Substitutions in an antibody Fv against a bacterial DUF86 domain-containing protein

The target was a bacterial DUF86 domain-containing protein: MTPADPAVVRRKLSLIVNNLQSLESVRHIAPARYREDLFLRKGTERLLQETIEAAIDINTHLLVRGGYAPPDDYFRGFLLLAEQGILSPELAVSLAPSAGLRNRLVHEYDDLVDAIVLDAVTKLLHLYPQYVAAIERHCRSLTPPI

The starting Fv, numbered sequentially along each chain, was: VH: QVQLQQSDAELVKPGASVKISCKASGYTITDYYMHWAKQKPEQGLEWIGYILASDDYTKYNEKFKGKATLTADKSSSTAYMQLNSLTSEDSAVYFCKRDYIDHWGQGTTLTVSS VL: DIQMTQSPASLSVSVGETVTITCRASENVYYGVAWYQQKQGKSPQLLVYAADFLADGVPSRFSGSGSGTQYSLKINSLQSEDFGSYYCQHYDFFSYTFGGGTRLEIK

The two are predicted to dock like this:
Amino acid sequence: MTPADPAVVRRKLSLIVNNLQSLESVRHIAPARYREDLFLRKGTERLLQETIEAAIDINTHLLVRGGYAPPDDYFRGFLLLAEQGILSPELAVSLAPSAGLRNRLVHEYDDLVDAIVLDAVTKLLHLYPQYVAAIERHCRSLTPPI
Amino acid sequence: QVQLQQSDAELVKPGASVKISCKASGYTITDYYMHWAKQKPEQGLEWIGYILASDDYTKYNEKFKGKATLTADKSSSTAYMQLNSLTSEDSAVYFCKRDYIDHWGQGTTLTVSS
Amino acid sequence: DIQMTQSPASLSVSVGETVTITCRASENVYYGVAWYQQKQGKSPQLLVYAADFLADGVPSRFSGSGSGTQYSLKINSLQSEDFGSYYCQHYDFFSYTFGGGTRLEIK
């Protein structure tokens, strides 16, 4: 069993932080204006997908290095981090549905998703900074301060 | 400890409006979505919508658009739901609920009668 | 909209029996299912989240299961305090739908 590598985790966290900064510009765009701009829509969807996938990768890394078997689905991966004390149960329950959103972004491509995507931007901007903070806190516990 | 204290039961006439409050304590109201749900006697629960108090972002079940209006007051840590143009179909118990795992208000009974 | 079809609507059983309540989602909900218990005159209480995670303080005789569109709540060895109503709920970023409920009564 190999201990978790904080540097690998922190590179994924940097991706999340950068994508959240980019998503901030979408936060308050009126739905009609969002719908009219194809590149804005596709860019936003891609940023959401990448952000969620980076978190899933972090979850899998921490779980496997913590002695868990790889999770059998990404939704439950968030909840398993709460069992390890890395995420609070409340935060994990709120984050886990992002796995469902990621699945929809990968498998579904229709215009009805636009309203859901804008709602998701607001949720990620609220939740994912808390995820980053919790993972950073855990990484510091693995690497003693200098 | 987290508590959601809702306003007292209301008896109102058809056509009136009512504003139900949900006062949060034991946490920072801007950190969590606040949901609202309706339960008619002997029936199931219906999701009405939610609000995030930090930026007043709201989302409604389509069935309740125009019926319900969700607001929040950060300074008093209180969420509100206003119900307009009341009819007997609006008679129900209404709950607030904090997002994440578990924390429901005690419910507010609304009775609409002539 | 995702719909949750809960069955049965009511169930009359004796203490000590095993009960199963089901919810069928109109499409795949990827374990985004919670189960609540509601006693008469009280607010709902969380029993199970994420299909099969037991909430803190909930007795181990309760369990959740399922995947895809089919989810179940099981109560082994029913106790007298287990009477009341039970609700499933789908939750994700875009849907917050309750099932129609199951009234569990003593036979």

All structures and binding effects described here were predicted by computation, and none was measured in an experiment.

The first mutant, VH L52V/Y57I with VL D92N, scored far below the starting design, which remained the template. In CDR-H2, VH Leu52 had rested on target His126, while VH Tyr57 hydrogen-bonded to target Asp119 and lay against Thr122. VL Asp92 had only grazed target Pro97. The mutant could not be placed reliably, so isoleucine's inability to make that hydrogen bond was only a possible cause.

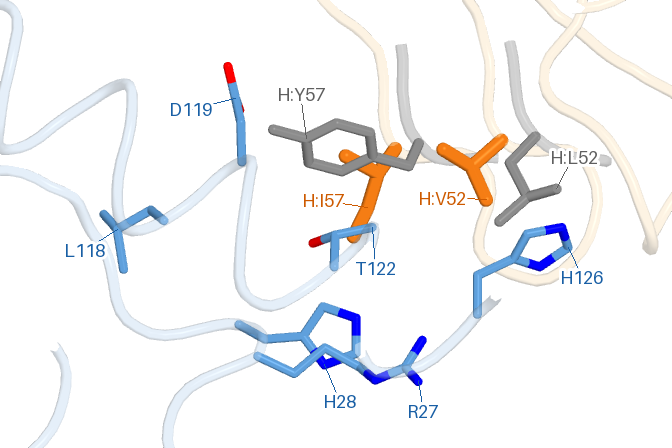
VH Y57I/L52V near target Asp119, Thr122 and His126, with old side chains gray, new ones orange and target residues blue. The close-ups each come from a single predicted structure, whose polar contacts are dashed; a bond that most other predictions lack is treated as absent in the text.

VL F93M, in CDR-L3, was predicted to weaken binding greatly. The phenylalanine had nestled among target Pro97, Ser98, Leu101, Ala120, Lys123, Leu124 and Leu127. Methionine gained a backbone hydrogen bond to Lys123 but missed Ala120 and Leu127. The VH Asp99 salt bridge to Lys123 also went, as did some VL packing on target Phe75 and Leu79, suggesting that the flexible side chain unsettled the wider fit.

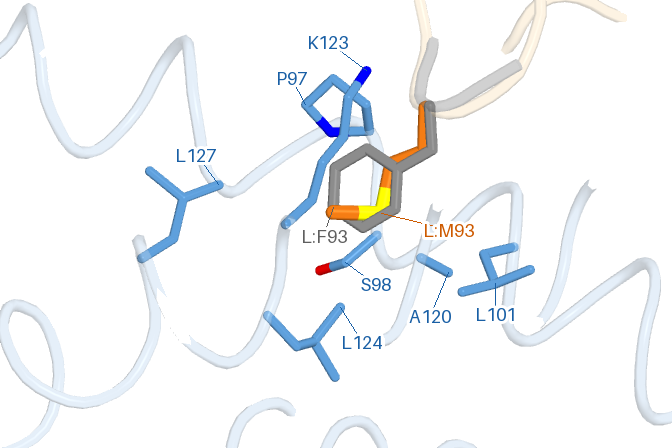
VL F93M among target Pro97, Leu101, Ala120, Lys123 and Leu127.

Combining VH Y33R with VL Y49T/D52L/F53M gave a much poorer predicted binder. VH Tyr33 had contacted target Lys123 and His126, VL Asp52 had paired with target Arg76, and the two VL rings had shared target Leu79. No dependable structure emerged, but a positive charge near Lys123, a missing salt bridge and reduced aromatic cover could each have contributed.

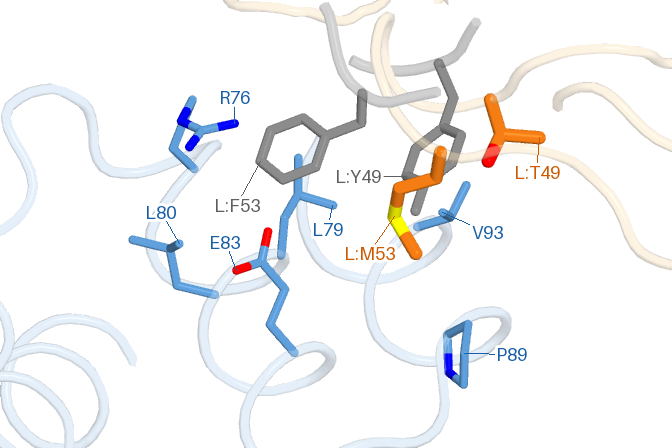
VL F53M/Y49T beside target Arg76, Leu79, Leu80 and Val93.

VH L52Y scored above the template and replaced it. Like leucine, this CDR-H2 tyrosine lay against target His126, but its neighbours now engaged the histidine differently: VH Tyr33 and VH Asp55 gained hydrogen bonds to it, and VH Tyr57 packed against it. This fuller enclosure apparently outweighed losing the VH Asp31 backbone bond to His126 and the VH Asp99 salt bridge to target Lys123.

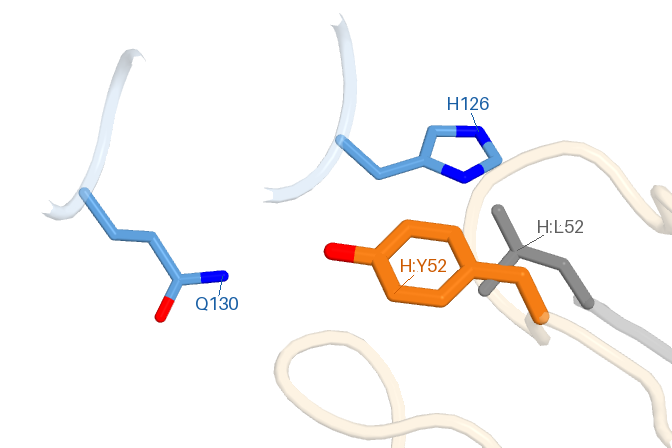
VH L52Y beside target His126 and Gln130.

VH Y33F/Y50F with VL D52N was predicted to be strongly deleterious. VH Phe33 kept its packing but lacked the hydroxyl to bond with target His126, and VH Phe50 no longer held target Lys123. Neutral VL Asn52 gave up the salt bridge to target Arg76. New hydrogen bonds elsewhere, including to His126, evidently did not compensate, although no single substitution could be blamed.

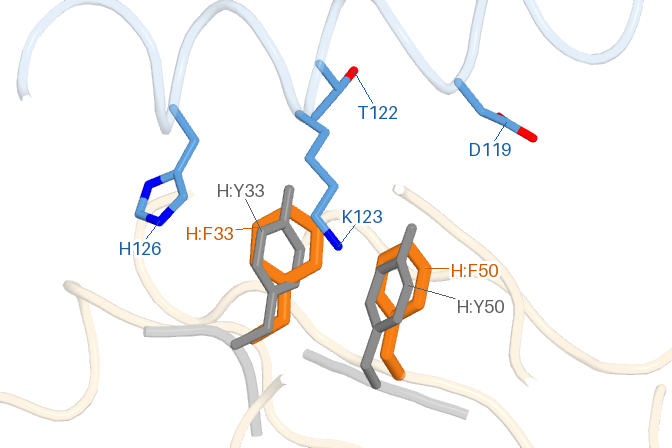
VH Y33F/Y50F near target Lys123 and His126.

VH I101L with VL Y30D/F53Y/Y91F was predicted to strengthen binding and became the template. In CDR-L2, VL Tyr53 stayed on target Leu79 and added a hydrogen bond to Glu83, a plausible but unisolated source of the gain. VH Leu101 preserved the packing on target Pro89, Glu90 and Val93, and VL Phe91 kept Val93 and Pro97 while releasing target Phe75. VL Asp30 traded target Asn103 for Phe75, though it sat near the like charge of target Asp73.

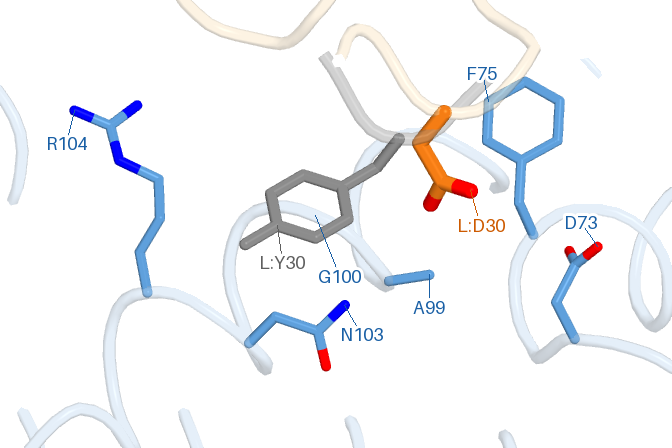
VL Y30D near target Asp73, Phe75 and Asn103.

The next mutant, VH Y32L/Y50W/D55H with VL Y49T, scored far below this template. VH Asp55 had formed a salt bridge with target Arg27 and a hydrogen bond with His126, and the framework residue VL Tyr49 had covered target Leu79 and Val93. The other two positions had made only glancing contact. Losing the carboxylate or the framework ring may have mattered, but the modelled complex was too uncertain to tell.

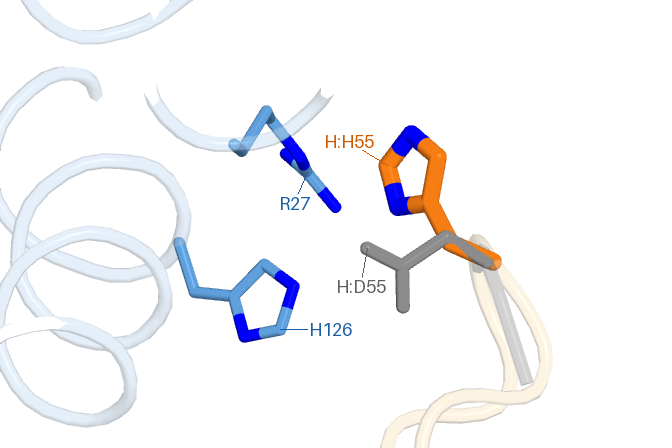
VH D55H, laid onto the earlier design's pose, beside target Arg27 and His126.

For VH D55S/R98K with VL F91I, the prediction was much weaker binding. Short, uncharged VH Ser55 held neither target Arg27 nor His126. In CDR-H3, VH Lys98 kept the charge of arginine but not its salt bridge to target Glu90. VL Ile91 merely brushed target Pro97, where the ring had covered both Pro97 and Val93. The cost may have been spread across all three sites.

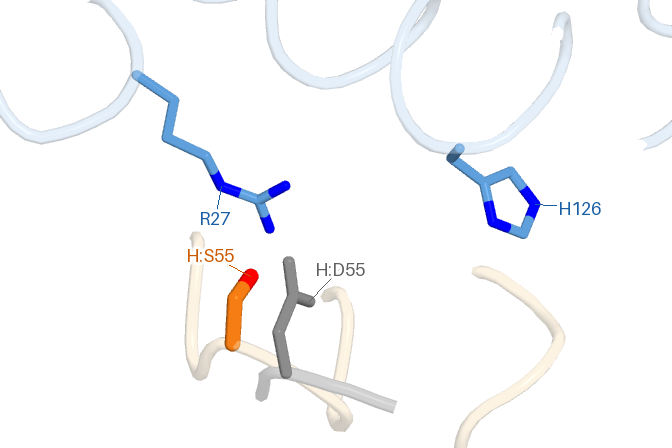
VH D55S beside target Arg27 and His126.

VH A53P/D99G with VL F93L was predicted to be neutral and was not carried forward. VH position 53 made no stable contact either way. VL Leu93 gained a backbone bond to target Lys123, but its packing shrank to Pro97 and Leu101. VH Gly99 lost the aspartate's hydrogen bond to target Ser94. New backbone bonds from VH Tyr100 and VH Leu101 to target Glu90, and a bond from VH Tyr52 to target Gln130, perhaps offset these losses.

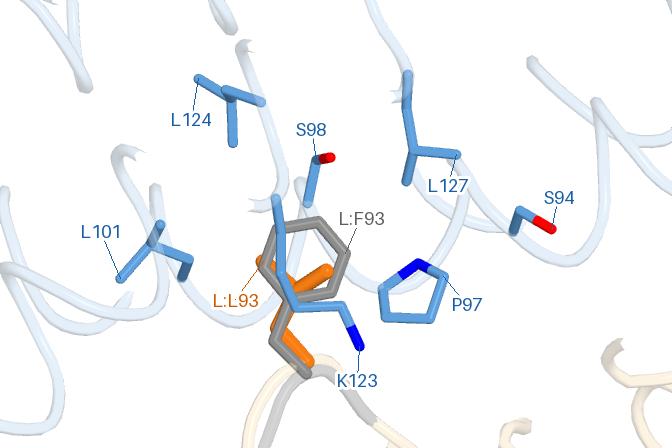
VL F93L among target Pro97, Leu101, Lys123 and Leu124.

VL G32A, in CDR-L1, scored about level with the template, which was retained. The added methyl group settled against target Phe75, which glycine had hardly reached. However, VL Asp30 came off that ring and VH Asp99 lost its bond to target Ser94, so the exchange seemed to be an even one.

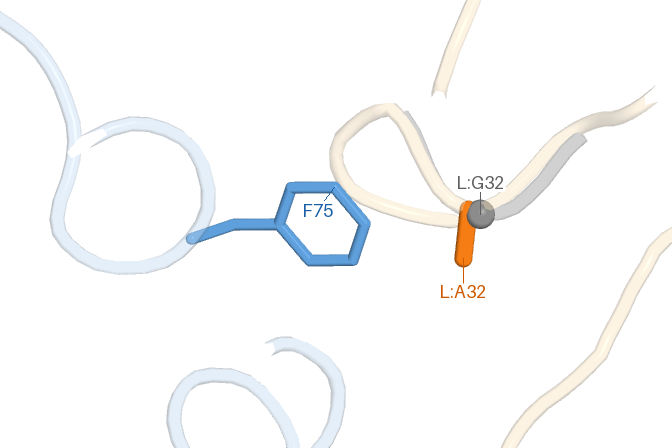
VL G32A beside target Phe75.

VH Y57N/L101K with VL Y31I/F91L made a far poorer predicted binder. VH Asn57 lost the tyrosine's hydrogen bond to target Asp119, and VH Lys101 left the patch at target Pro89, Glu90 and Val93 despite the opposite charge there. VL Ile31 no longer reached target Asp73, while VL Leu91 let go of Val93 and only skimmed Pro97. Thinner packing from both chains was the likely explanation.

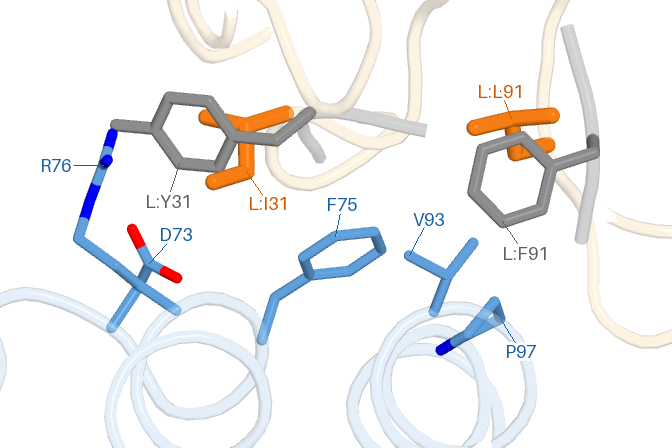
VL Y31I/F91L near target Asp73, Phe75, Arg76, Val93 and Pro97.

VH D99G/Y100H with VL Y96W was predicted to be beneficial and became the template. VH Tyr100 had leaned only on target Val93, whereas histidine also reached Glu90 and Ser94. Both VH His100 and VH Leu101 made backbone hydrogen bonds to Glu90, possibly because glycine freed CDR-H3 and removed a nearby negative charge. Such bonds had also accompanied VH D99G in the earlier neutral mutant. VL Trp96 lost the tyrosine's bond to target Lys123, but VL Phe93 gained a backbone bond there and contact with target Ala120.

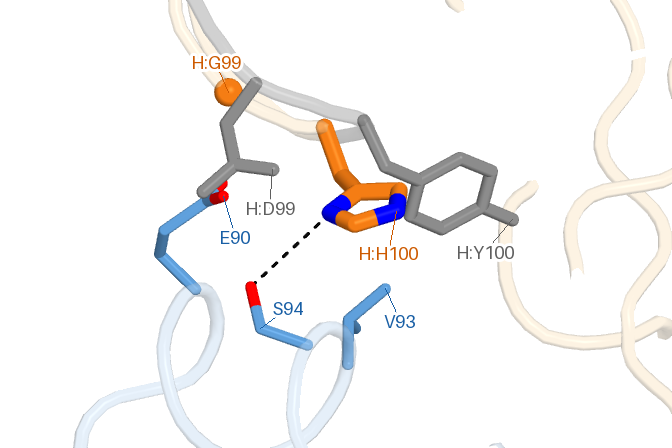
VH Y100H/D99G beside target Glu90, Val93 and Ser94.

VH Y33F with VL D30K/Y31K/Y53W scored below the new template. VL Trp53 kept the bond to target Glu83 and spread onto Arg76 and Leu80. In CDR-L1, however, both lysines gave up packing on target Phe75, and VL Lys31 brought a like charge close to Arg76. Together with the missing hydrogen bond from VH position 33 to target His126, this probably outweighed any benefit from the larger ring.

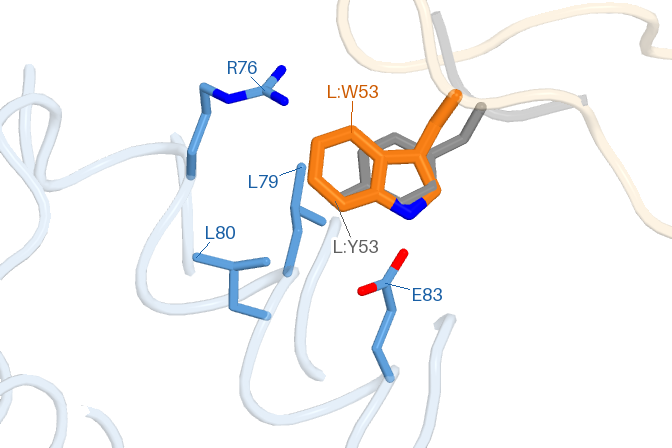
VL Y53W beside target Arg76, Leu79, Leu80 and Glu83.

VH D31T/L101H with VL D30I was predicted to weaken binding. VH position 31 remained at the fringe near target Gln130, and VL Ile30 kept target Phe75 while removing the like charge beside Asp73. Suspicion therefore fell on the more polar VH His101, which retained target Pro89 and the backbone bond to Glu90 but lost leucine's packing against Glu90 and Val93.

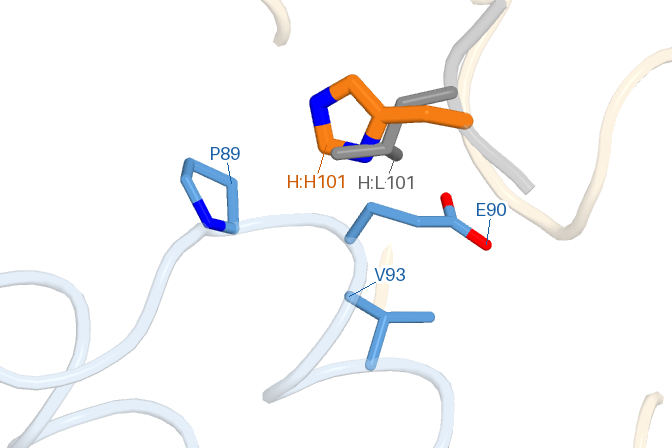
VH L101H beside target Pro89, Glu90 and Val93.

VH Y52R with VL Y31W/D52N/F93Y scored far below the template. VH Arg52 bonded to target Thr122 but approached the like charge of Arg27, and target His126 lost its hydrogen bonds from VH Tyr33 and VH Asp55. VL Asn52 reduced the salt bridge with target Arg76 to a hydrogen bond, while VL Trp31 kept the tyrosine's contacts. VL Tyr93 lost target Leu124 and Leu127, perhaps because a hydroxyl suited that nonpolar pocket poorly.

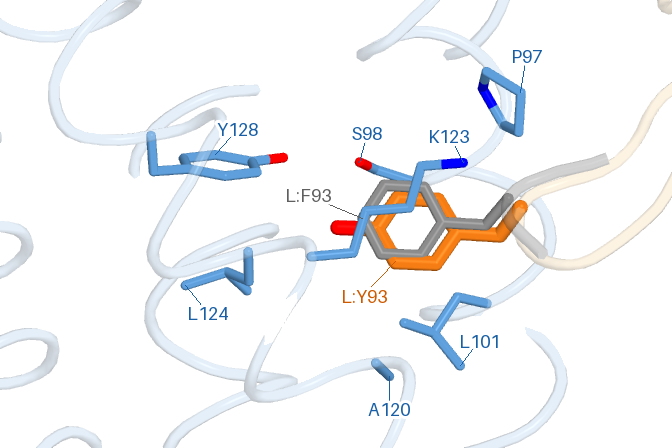
VL F93Y among target Pro97, Leu101, Ala120, Lys123 and Leu124.

The best design overall carried VH L52Y/D99G/Y100H/I101L and VL Y30D/F53Y/Y91F/Y96W. It scored far above the start, with a confidently predicted interface, and its sequence was: VH: QVQLQQSDAELVKPGASVKISCKASGYTITDYYMHWAKQKPEQGLEWIGYIYASDDYTKYNEKFKGKATLTADKSSSTAYMQLNSLTSEDSAVYFCKRGHLDHWGQGTTLTVSS VL: DIQMTQSPASLSVSVGETVTITCRASENVDYGVAWYQQKQGKSPQLLVYAADYLADGVPSRFSGSGSGTQYSLKINSLQSEDFGSYYCQHFDFFSWTFGGGTRLEIK

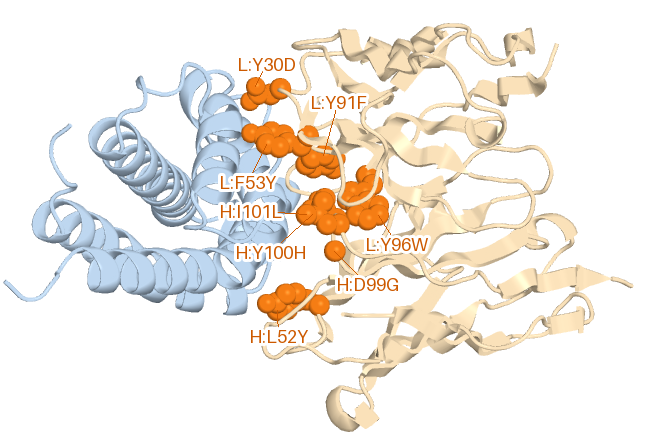
The final complex, with the target pale blue, the binder pale orange and side chains that differ from the start as orange spheres.

On the VH side, the predictions favored surrounding target His126 with tyrosines at positions 33, 52 and 57, flanked by VH Asp55 opposite target Arg27 and VH Lys59 opposite target Asp119. VH L52Y was the only gain traced to a single substitution. Against target Pro89, Glu90, Val93 and Ser94, they favored VH Gly99, His100 and Leu101, a loop combining backbone hydrogen bonds with close packing.

On the VL side, they favored Phe93 in the pocket lined by target Pro97, Leu101, Leu124 and Leu127. Methionine there was strongly deleterious alone, while leucine was tolerated in one combination. The target surface spanning Phe75, Leu79 and Val93 suited aromatic rings at VL positions 31, 49, 53 and 91, with VL Tyr53 bonding to target Glu83 and VL Asp52 pairing with target Arg76.

With the caution that these changes were tested only in combinations, the predictions argued against removing the carboxylate of VH Asp55 or VL Asp52, dropping the hydroxyl of VH Tyr33, or replacing the rings at VH 57, VL 49 and VL 91 with smaller side chains. They also disfavored polar residues at VH 101 and positive charges beside target Arg27 or Arg76.